# A nanobody against the bacterial glycerol operon regulatory protein

The surface covered on the bacterial glycerol operon regulatory protein was built from a helix of mixed polar and hydrophobic side chains, the neighbouring strands and loops, and the ends of two other helices. The binder was a nanobody of 120 residues, numbered sequentially here and not by an antibody scheme.

Target sequence: MAAKATSSIQVITRVSRLLDTIAAHDEPVSLKTLAHTTSLHPSTAFRILASLIEHGFVERSSTGHYQLGVRLFQLSHCIHHRFDLRHETRPILERPHEPPAGKVSG

Starting nanobody: QVQLQESGGGLVQPGGSLRLSCAASGSDSPILTMGWYRQDPGKGRELVALIYSGGGPIYAGSVKGRFTISRDNAKNTVYLEMSSLKPEDTAVYYCNAITRIGLYSFEEFWGQGTQVTVSS

The two are predicted to dock like this:
Amino acid sequence: MAAKATSSIQVITRVSRLLDTIAAHDEPVSLKTLAHTTSLHPSTAFRILASLIEHGFVERSSTGHYQLGVRLFQLSHCIHHRFDLRHETRPILERPHEPPAGKVSG
Amino acid sequence: QVQLQESGGGLVQPGGSLRLSCAASGSDSPILTMGWYRQDPGKGRELVALIYSGGGPIYAGSVKGRFTISRDNAKNTVYLEMSSLKPEDTAVYYCNAITRIGLYSFEEFWGQGTQVTVSS
């Protein structure tokens, strides 16, 4: 009932949960699974995902499921680029929140 | 194998304009992002502008309002319209492209660079 005072914070929480859920899978994730796992109504999840796609944070696969977008890779690369200037151990410093198998190609 | 060819650099007076082009060839996969970086001698490369295939452009703060990036997907070509050029814009400008080669595997490509010199 008091969600209006924190609605902008709630949107960031929902985005973070959606991204984390997609990241936890080794293949693109259906809207149904995302909505269920994040406890969002499918129409709400769809609308948020559409915005994330528009901004490059999420992309749709050929089957229409959801995967993380290239913008996240590029943002991560900016951080890794700074550490890699001295051949530092980069994967340990950039650990994922909830690693879906913990793979970082590279 | 993606190959990037930049053109359009040169010598220009302060306040002048240039248009850089970068054409991509040899891609078997969709190019997700194209953009421009620049580098002074002895320094690291810095982002100038990026454009995502599904989203709007991103600019470095130092060039926002003066530079405009655009993309022609039919030609796999990205353009950088540079106006109100300043001596500090002098650098080698590199085209950059990223393709997706797996679920979370990406390949990054760089052009050979084109020199932009802003001096009176």
């Amino acid at each position: 009932m008091a969600a209006k005072a924190t609605s902008s914070i709630q949107v960031i929480t929902r985005v973070s949960r959606l991204l984390d859920t997609i990241a936890a899978h080794d293949e693109p994730v259906s809207l149904k699974t995302l909505a269920h796992t994040t406890s969002l109504h499918p129409s709400t999840a769809f609308r948020i995902l559409a915005s994330l796609i528009e901004h490059g944070f999420v992309e749709r696969s050929s089957t229409g499921h959801y995967q993380l977008g290239v913008r996240l890779f590029q943002l991560s690369h900016c951080i890794h680029h700074r550490f890699d200037l001295r051949h530092e151990t980069r994967p340990i410093l950039e650990r994922p929140h909830e690693p879906p198998a913990g793979k970082v190609s590279g | 194998q993606v190959q990037l060819q930049e053109s359009g650099g040169g010598l220009v007076q302060p306040g002048g304009s240039l248009r850089l082009s970068c054409a991509a060839s040899g891609s078997d996969s969709p190019i997700l992002t194209m953009g421009w970086y620049r580098q002074d001698p002895g320094k690291g490369r810095e982002l100038v502008a990026l454009i995502y295939s599904g989203g709007g452009p991103i600019y470095a703060g130092s060039v926002k309002g003066r530079f405009t990036i655009s993309r022609d997907n039919a030609k796999n070509t990205v353009y950088l319209e540079m106006s109100s050029l300043k001596p500090e814009d002098t650098a080698v400008y590199y085209c950059n492209a990223i393709t997706r080669i797996g679920l979370y595997s990406f390949e990054e490509f760089w052009g050979q660079g084109t020199q932009v010199t802003v001096s009176s």

Every structure and effect described here was computed, and none was confirmed by experiment. Each mutant was made from the running best and compared with it, and all replacements were in the binder. The starting design had no reliably modelled position on the target.

## The CDR loops and the target surface

Assuming the binder acquired F106->I, the complex was predicted to be less stable. This replacement traded an aromatic ring in CDR3 for a smaller, branched side chain. Neither version docked convincingly, so contacts could not explain the difference. F106 stayed.

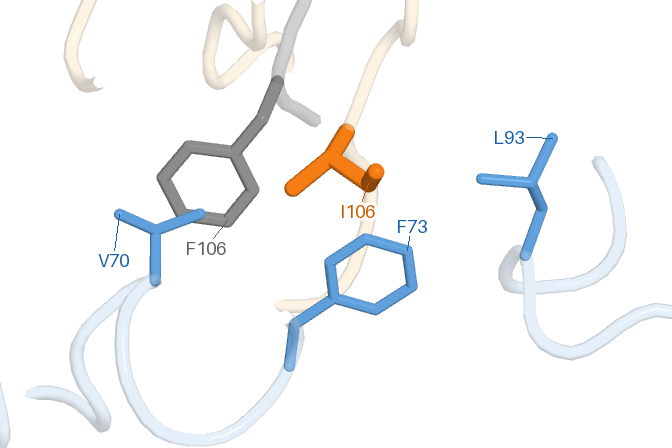
F106->I near target V70, F73 and L93, with the old side chain gray, the new one orange and the target's residues blue. The close-ups each come from a single predicted structure, whose polar contacts are dashed; the text counts only contacts that most of the models share.

The bottom line on Y52->M/Y104->N was improved predicted binding. A credible pose appeared, with M52 in CDR2 lying against target R71. In CDR3, N104 packed on target L68 and hydrogen-bonded to its backbone. Flexible methionine can follow the long stem of an arginine, and a small amide suits exposed backbone, but this mutant could not divide the credit. The pair became part of the running best.

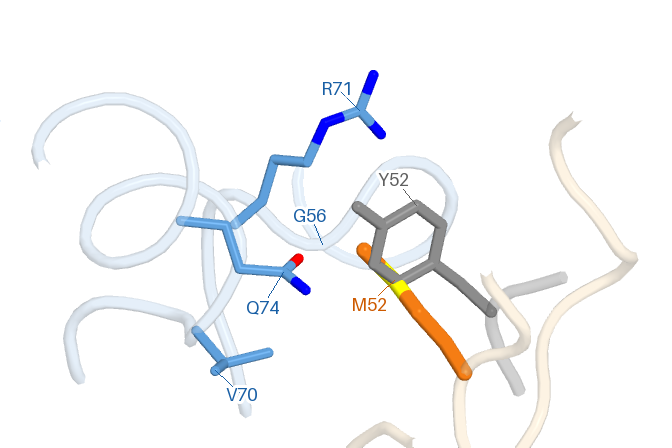
Y52->M with target G56, V70, R71 and Q74.

For T33->N/E108->Y, the predicted call was reduced binding. T33 in CDR1 had hydrogen-bonded to target Q74, while E108 in CDR3 had packed on target F73 and hydrogen-bonded to H77. With both replaced, the pose was no longer dependable. Either loss could have been responsible, and neither replacement was kept.

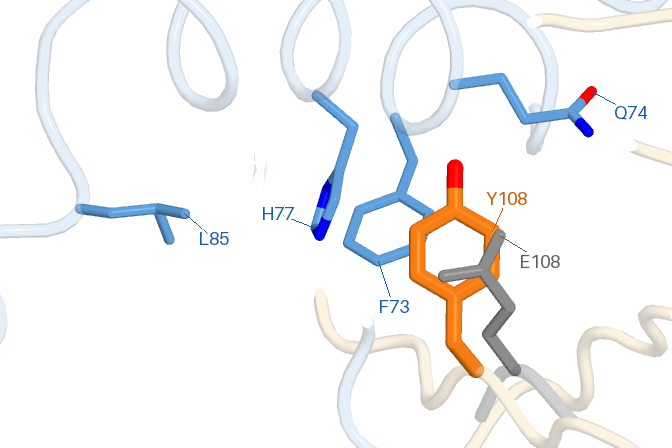
E108->Y with target F73, Q74, H77 and L85.

## CDR3 along the strands, loop and helix

Once R100->W was made, the binder was expected to grip far more loosely than the running best. R100 had formed a salt bridge with target E59, packed on Q67 and hydrogen-bonded to the backbone of L68. The tryptophan mutant had no trustworthy pose. A rigid, neutral ring presumably could not stand in for arginine's charge and reach, and R100 stayed.

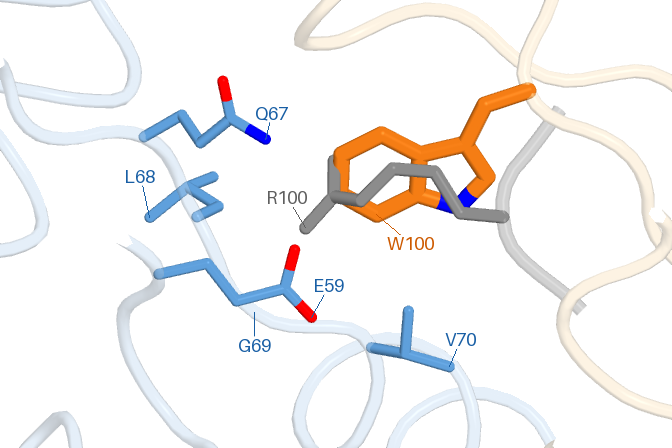
R100->W with target E59, Q67, L68, G69 and V70.

Given L103->G, the mutant was expected to surpass the running best by a wide margin. Leucine had rested on the target loop at D26, E27 and P28, whereas glycine only grazed D26, P28 and Q67. The binder shifted, its N104 gained hydrogen bonds to the backbone of target I22 and H25, and its S53 backbone bonded to target R71. Removing a greasy side chain from an acidic loop, or freeing the CDR3 backbone, may have allowed a better fit. G103 was carried forward.

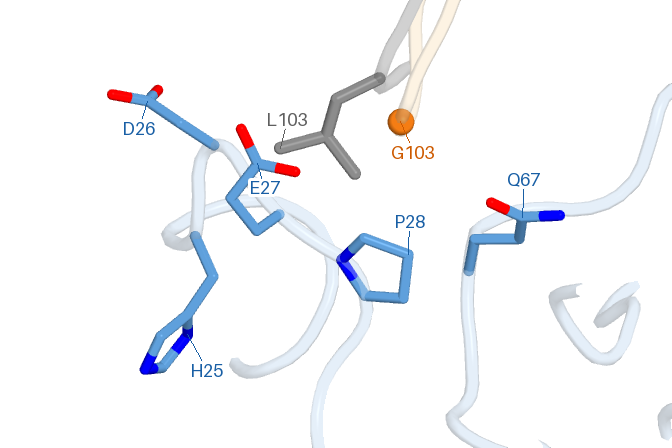
L103->G with target H25, D26, E27, P28 and Q67.

With E108->G in the binder, the modelled complex was much less stable. Glycine kept neither the packing on target F73 nor the hydrogen bond to H77. Binder S53 also lost its hold on target R71, and new packing of binder F106 on target G69 did not compensate. Glutamate probably suited this spot by laying its stem on the phenyl ring and offering its tip to the histidine. E108 was retained.

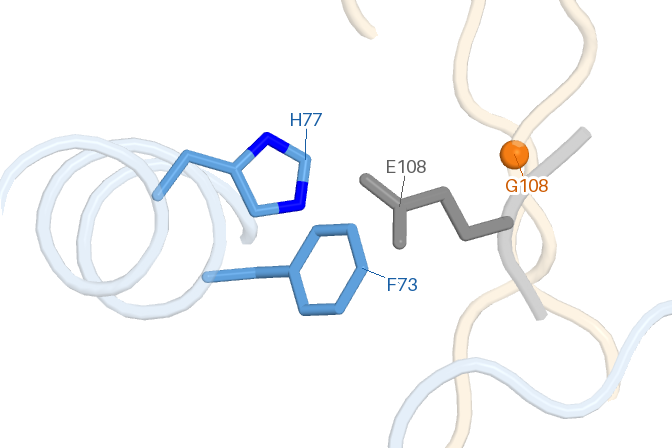
E108->G with target F73 and H77.

## CDR1 and CDR2 along the helix

The bottom line on M52->Y, which restored the starting residue, was much poorer predicted binding. Methionine had packed across target R71, Q74 and L75, while tyrosine made only a hydrogen bond to R71. The pose moved. Binder T33 picked up target V70, but the backbone bonds from binder I51 to Q74 and from S53 to R71 disappeared. The stiff ring seemed to keep CDR2 from seating on the helix. This isolated the value of M52, at least in this background, and it stayed.

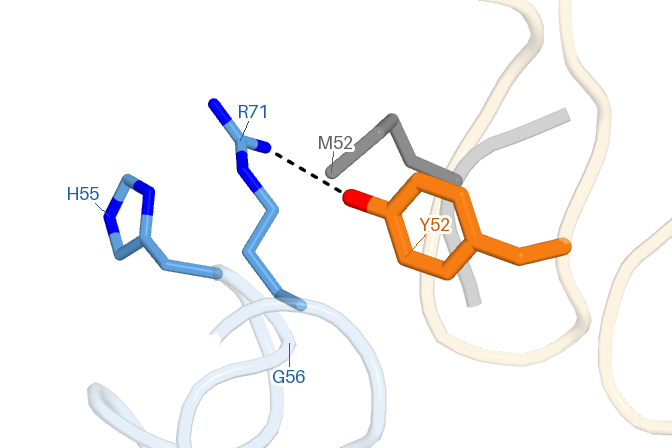
M52->Y with target H55, G56 and R71, the old binder laid onto the new pose.

Next came T33->S, and the predicted call was enhanced binding. Both residues hydrogen-bonded to target Q74 and packed against it, so the contacts did not explain the gain. Serine kept the hydroxyl and shed a methyl group, which may have eased a tight fit. S33 joined the running best.

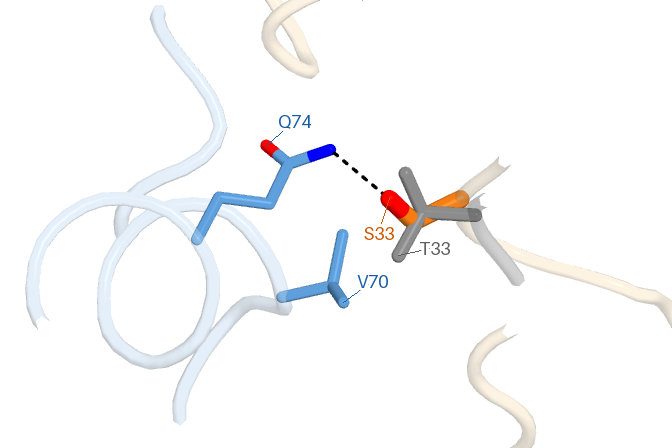
T33->S with target V70 and Q74.

Once S33->T/G55->Y was made, the modelled grip was far looser than that of the running best. T33 still bonded to target Q74 and packed on V70. In CDR2, G55 had only brushed target R71, but tyrosine reached H55, G56 and the backbone of I53 on the target. The binder moved, losing the bonds from its framework Y37 to target H77 and from its I51 backbone to Q74, along with M52's packing on L75. Threonine had already fared worse than serine, so the tyrosine's share was uncertain. Both were discarded.

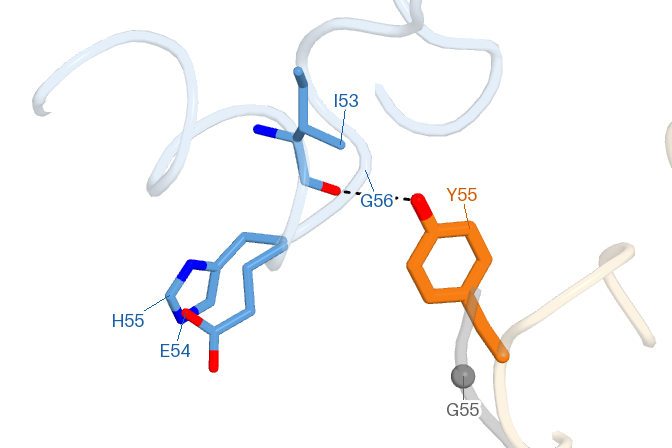
G55->Y with target I53, E54, H55 and G56, the old binder laid onto the new pose.

## CDR3 and the CDR2 turn

Given R100->P, the mutant was expected to fall far short of the running best. Arginine's contacts with target E59, Q67 and L68 vanished, and proline made no lasting contact of its own. The pose shifted, and binder Y37 stopped packing on target H77. As with tryptophan, losing the long, charged side chain was the likely cause, so R100 remained.

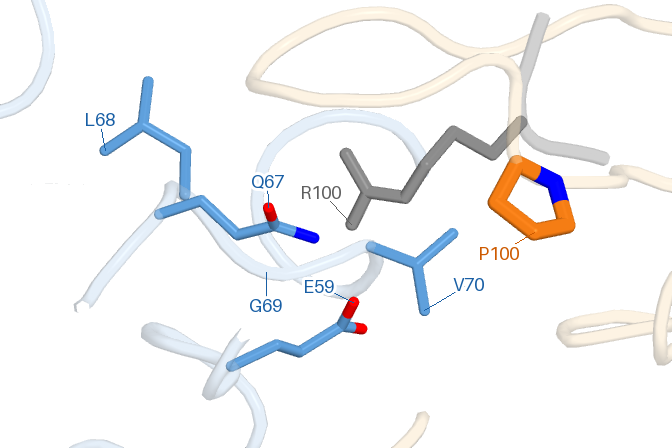
R100->P with target E59, Q67, L68, G69 and V70.

Assuming the binder took on G54->V/I98->L, the complex was predicted to be much less stable. The G54 backbone had bonded to target R71, whereas valine merely skimmed target H55 and G56. In CDR3, I98 had packed on target V70 and F73, and leucine kept only F73. The binder moved, and its Y37, I51 and M52 lost contacts with the helix. A strained turn or a poorer hydrophobic fit could each have contributed. Neither replacement was adopted.

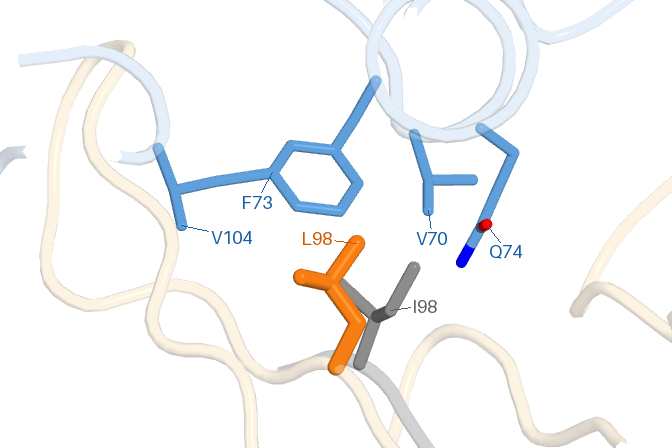
I98->L with target V70, F73, Q74 and V104.

The bottom line on S53->R/G103->L was far poorer predicted binding. S53 had packed on target R71 and bonded through its backbone to R71 and Q74, but arginine found no stable partner. L103 returned to target D26, E27 and P28. The shifted pose gave binder M52, I58 and I98 new packing, while S33, Y37 and I51 lost contacts at target Q74 and H77. Arginine beside R71 may have been repelled, but leucine had already been the weaker choice at 103, so the blame could not be apportioned. Both were dropped.

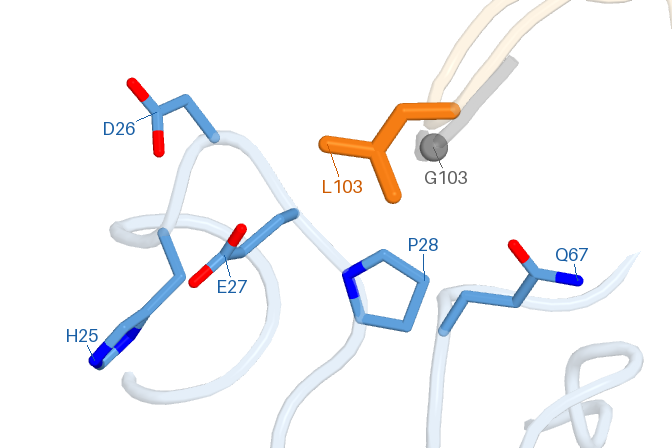
G103->L with target H25, D26, E27, P28 and Q67.

For S105->R, the predicted call was essentially no change in binding. Neither residue at this CDR3 position touched the target consistently, so the added length and charge apparently had nothing to act on. The running best kept S105.

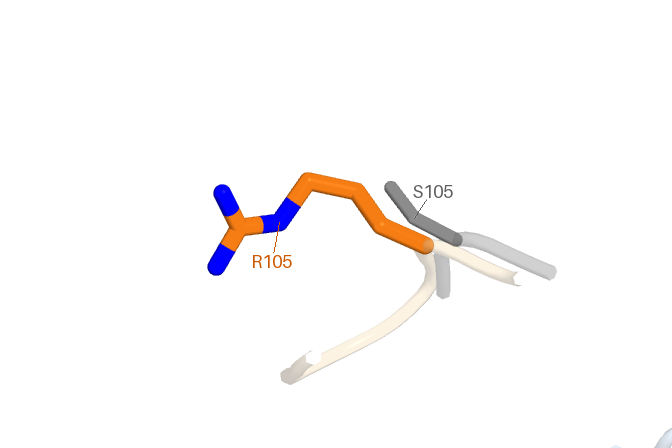
S105->R, with no target residue close enough to be drawn.

Once G54->P was made, the binder was expected to grip about as tightly as the running best. Glycine's backbone bond to target R71 gave way to proline packing on target H55 and G56. The pose shifted, and binder M52 and S53 stopped packing on R71. The new contacts may have offset the losses, and glycine was evidently not essential here. With no gain, G54 stayed.

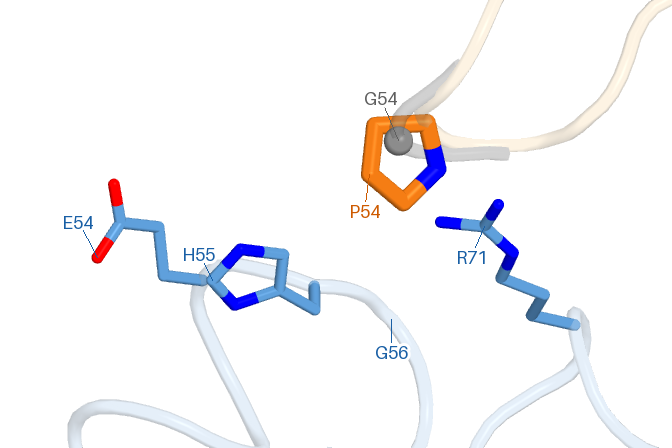
G54->P with target E54, H55, G56 and R71, the old binder laid onto the new pose.

Given R100->M, the mutant was expected to trail the running best by a long way. Methionine preserved the packing on target Q67, and binder F106 gained contact with target G69, but the salt bridge to E59 and the bond to the L68 backbone were gone. Because a long, flexible side chain was not enough, arginine's charged, hydrogen-bonding tip looked like the important part. R100 was kept.

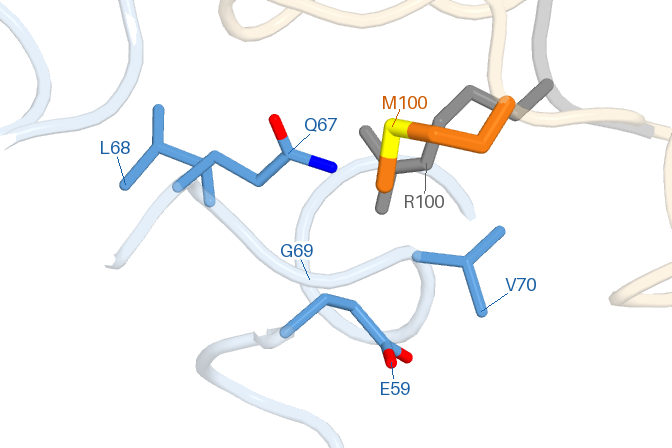
R100->M with target E59, Q67, L68, G69 and V70.

With G55->W in the binder, the modelled complex was much less stable. Where glycine had scarcely met target R71, tryptophan packed on it and on target H55. Yet the pose moved, breaking the contacts of binder Y37 with H77, I51 with Q74 and M52 with L75. The same losses had accompanied Y55, suggesting that a large ring here levered the binder away from its seat. G55 stayed.

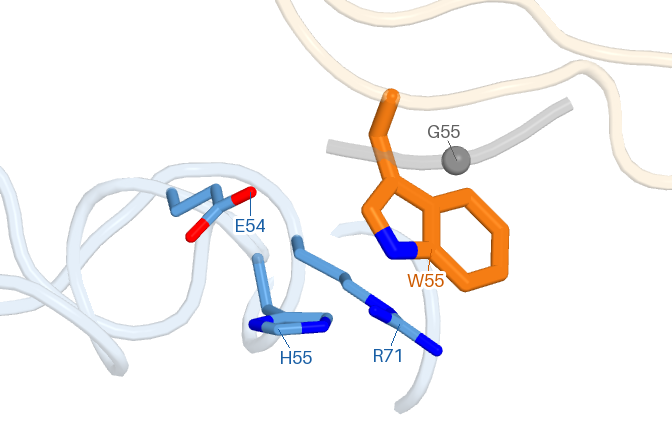
G55->W with target E54, H55 and R71.

The bottom line on L50->F was poorer predicted binding. Both side chains packed on target Q74 from CDR2, but the binder resettled with phenylalanine. Its Y37 switched its hydrogen bond from target H77 to Q74, and its I51 and M52 lost their Q74 contacts. New packing of binder S33 on target V70 and binder L47 on target C78 did not make up for this. The ring was probably too bulky for the crowded space, and L50 remained.

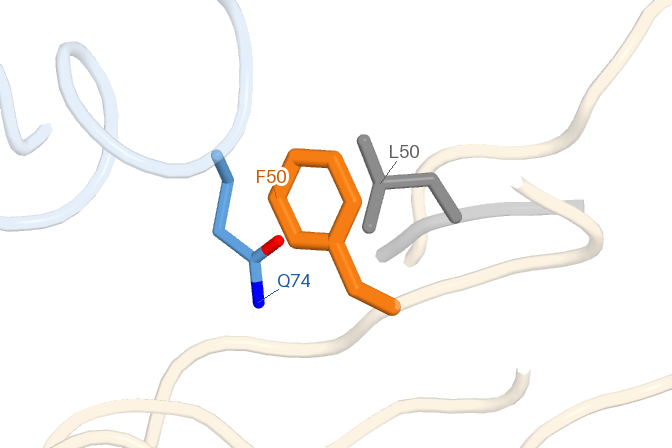
L50->F with target Q74.

## The whole interface

The best design overall carried T33->S/Y52->M/L103->G/Y104->N. It had a confidently modelled interface and was predicted to bind far better than the start.

Final nanobody: QVQLQESGGGLVQPGGSLRLSCAASGSDSPILSMGWYRQDPGKGRELVALIMSGGGPIYAGSVKGRFTISRDNAKNTVYLEMSSLKPEDTAVYYCNAITRIGGNSFEEFWGQGTQVTVSS

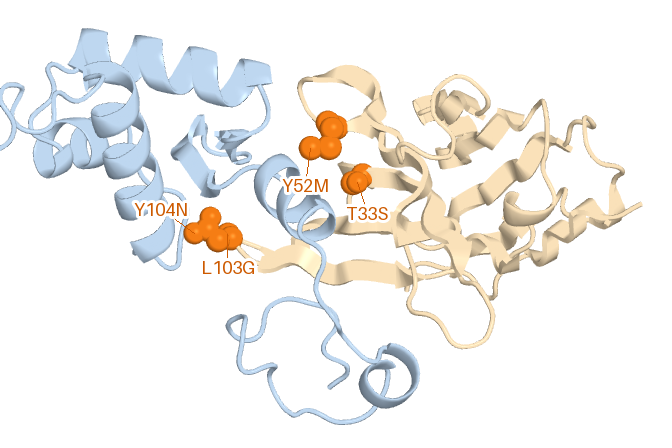
The whole final complex, with the target pale blue, the binder pale orange and the side chains that differ from the start as orange spheres.

On the target helix from V70 to C78, the predictions favored a close fit around R71 and Q74. That meant a small hydroxyl at binder position 33, leucine at 50, flexible methionine at 52, and a CDR2 backbone near enough to hydrogen-bond through I51 and S53. Binder L32, I98 and F106 covered target V70, with I98 also reaching F73. Glutamate at 108 bridged F73 and H77, and framework Y37 and W110 also met H77, though those two were never varied.

Along the target's strands and loop, the predictions favored polar anchors: arginine at binder position 100 for E59 and the L68 backbone, and glycine at 103 beside N104. That asparagine bonded to the backbone of target I22, H25 and L68, although it was never tested alone. Binder position 105 tolerated arginine, and 54 tolerated proline.

The predictions went against aromatic rings at binder positions 50, 52 and 55, leucine at 103, uncharged residues at 100 and removal of the side chain at 108. Extra local contacts tended not to pay when they displaced the binder's hydrogen bonds to target Q74 and H77.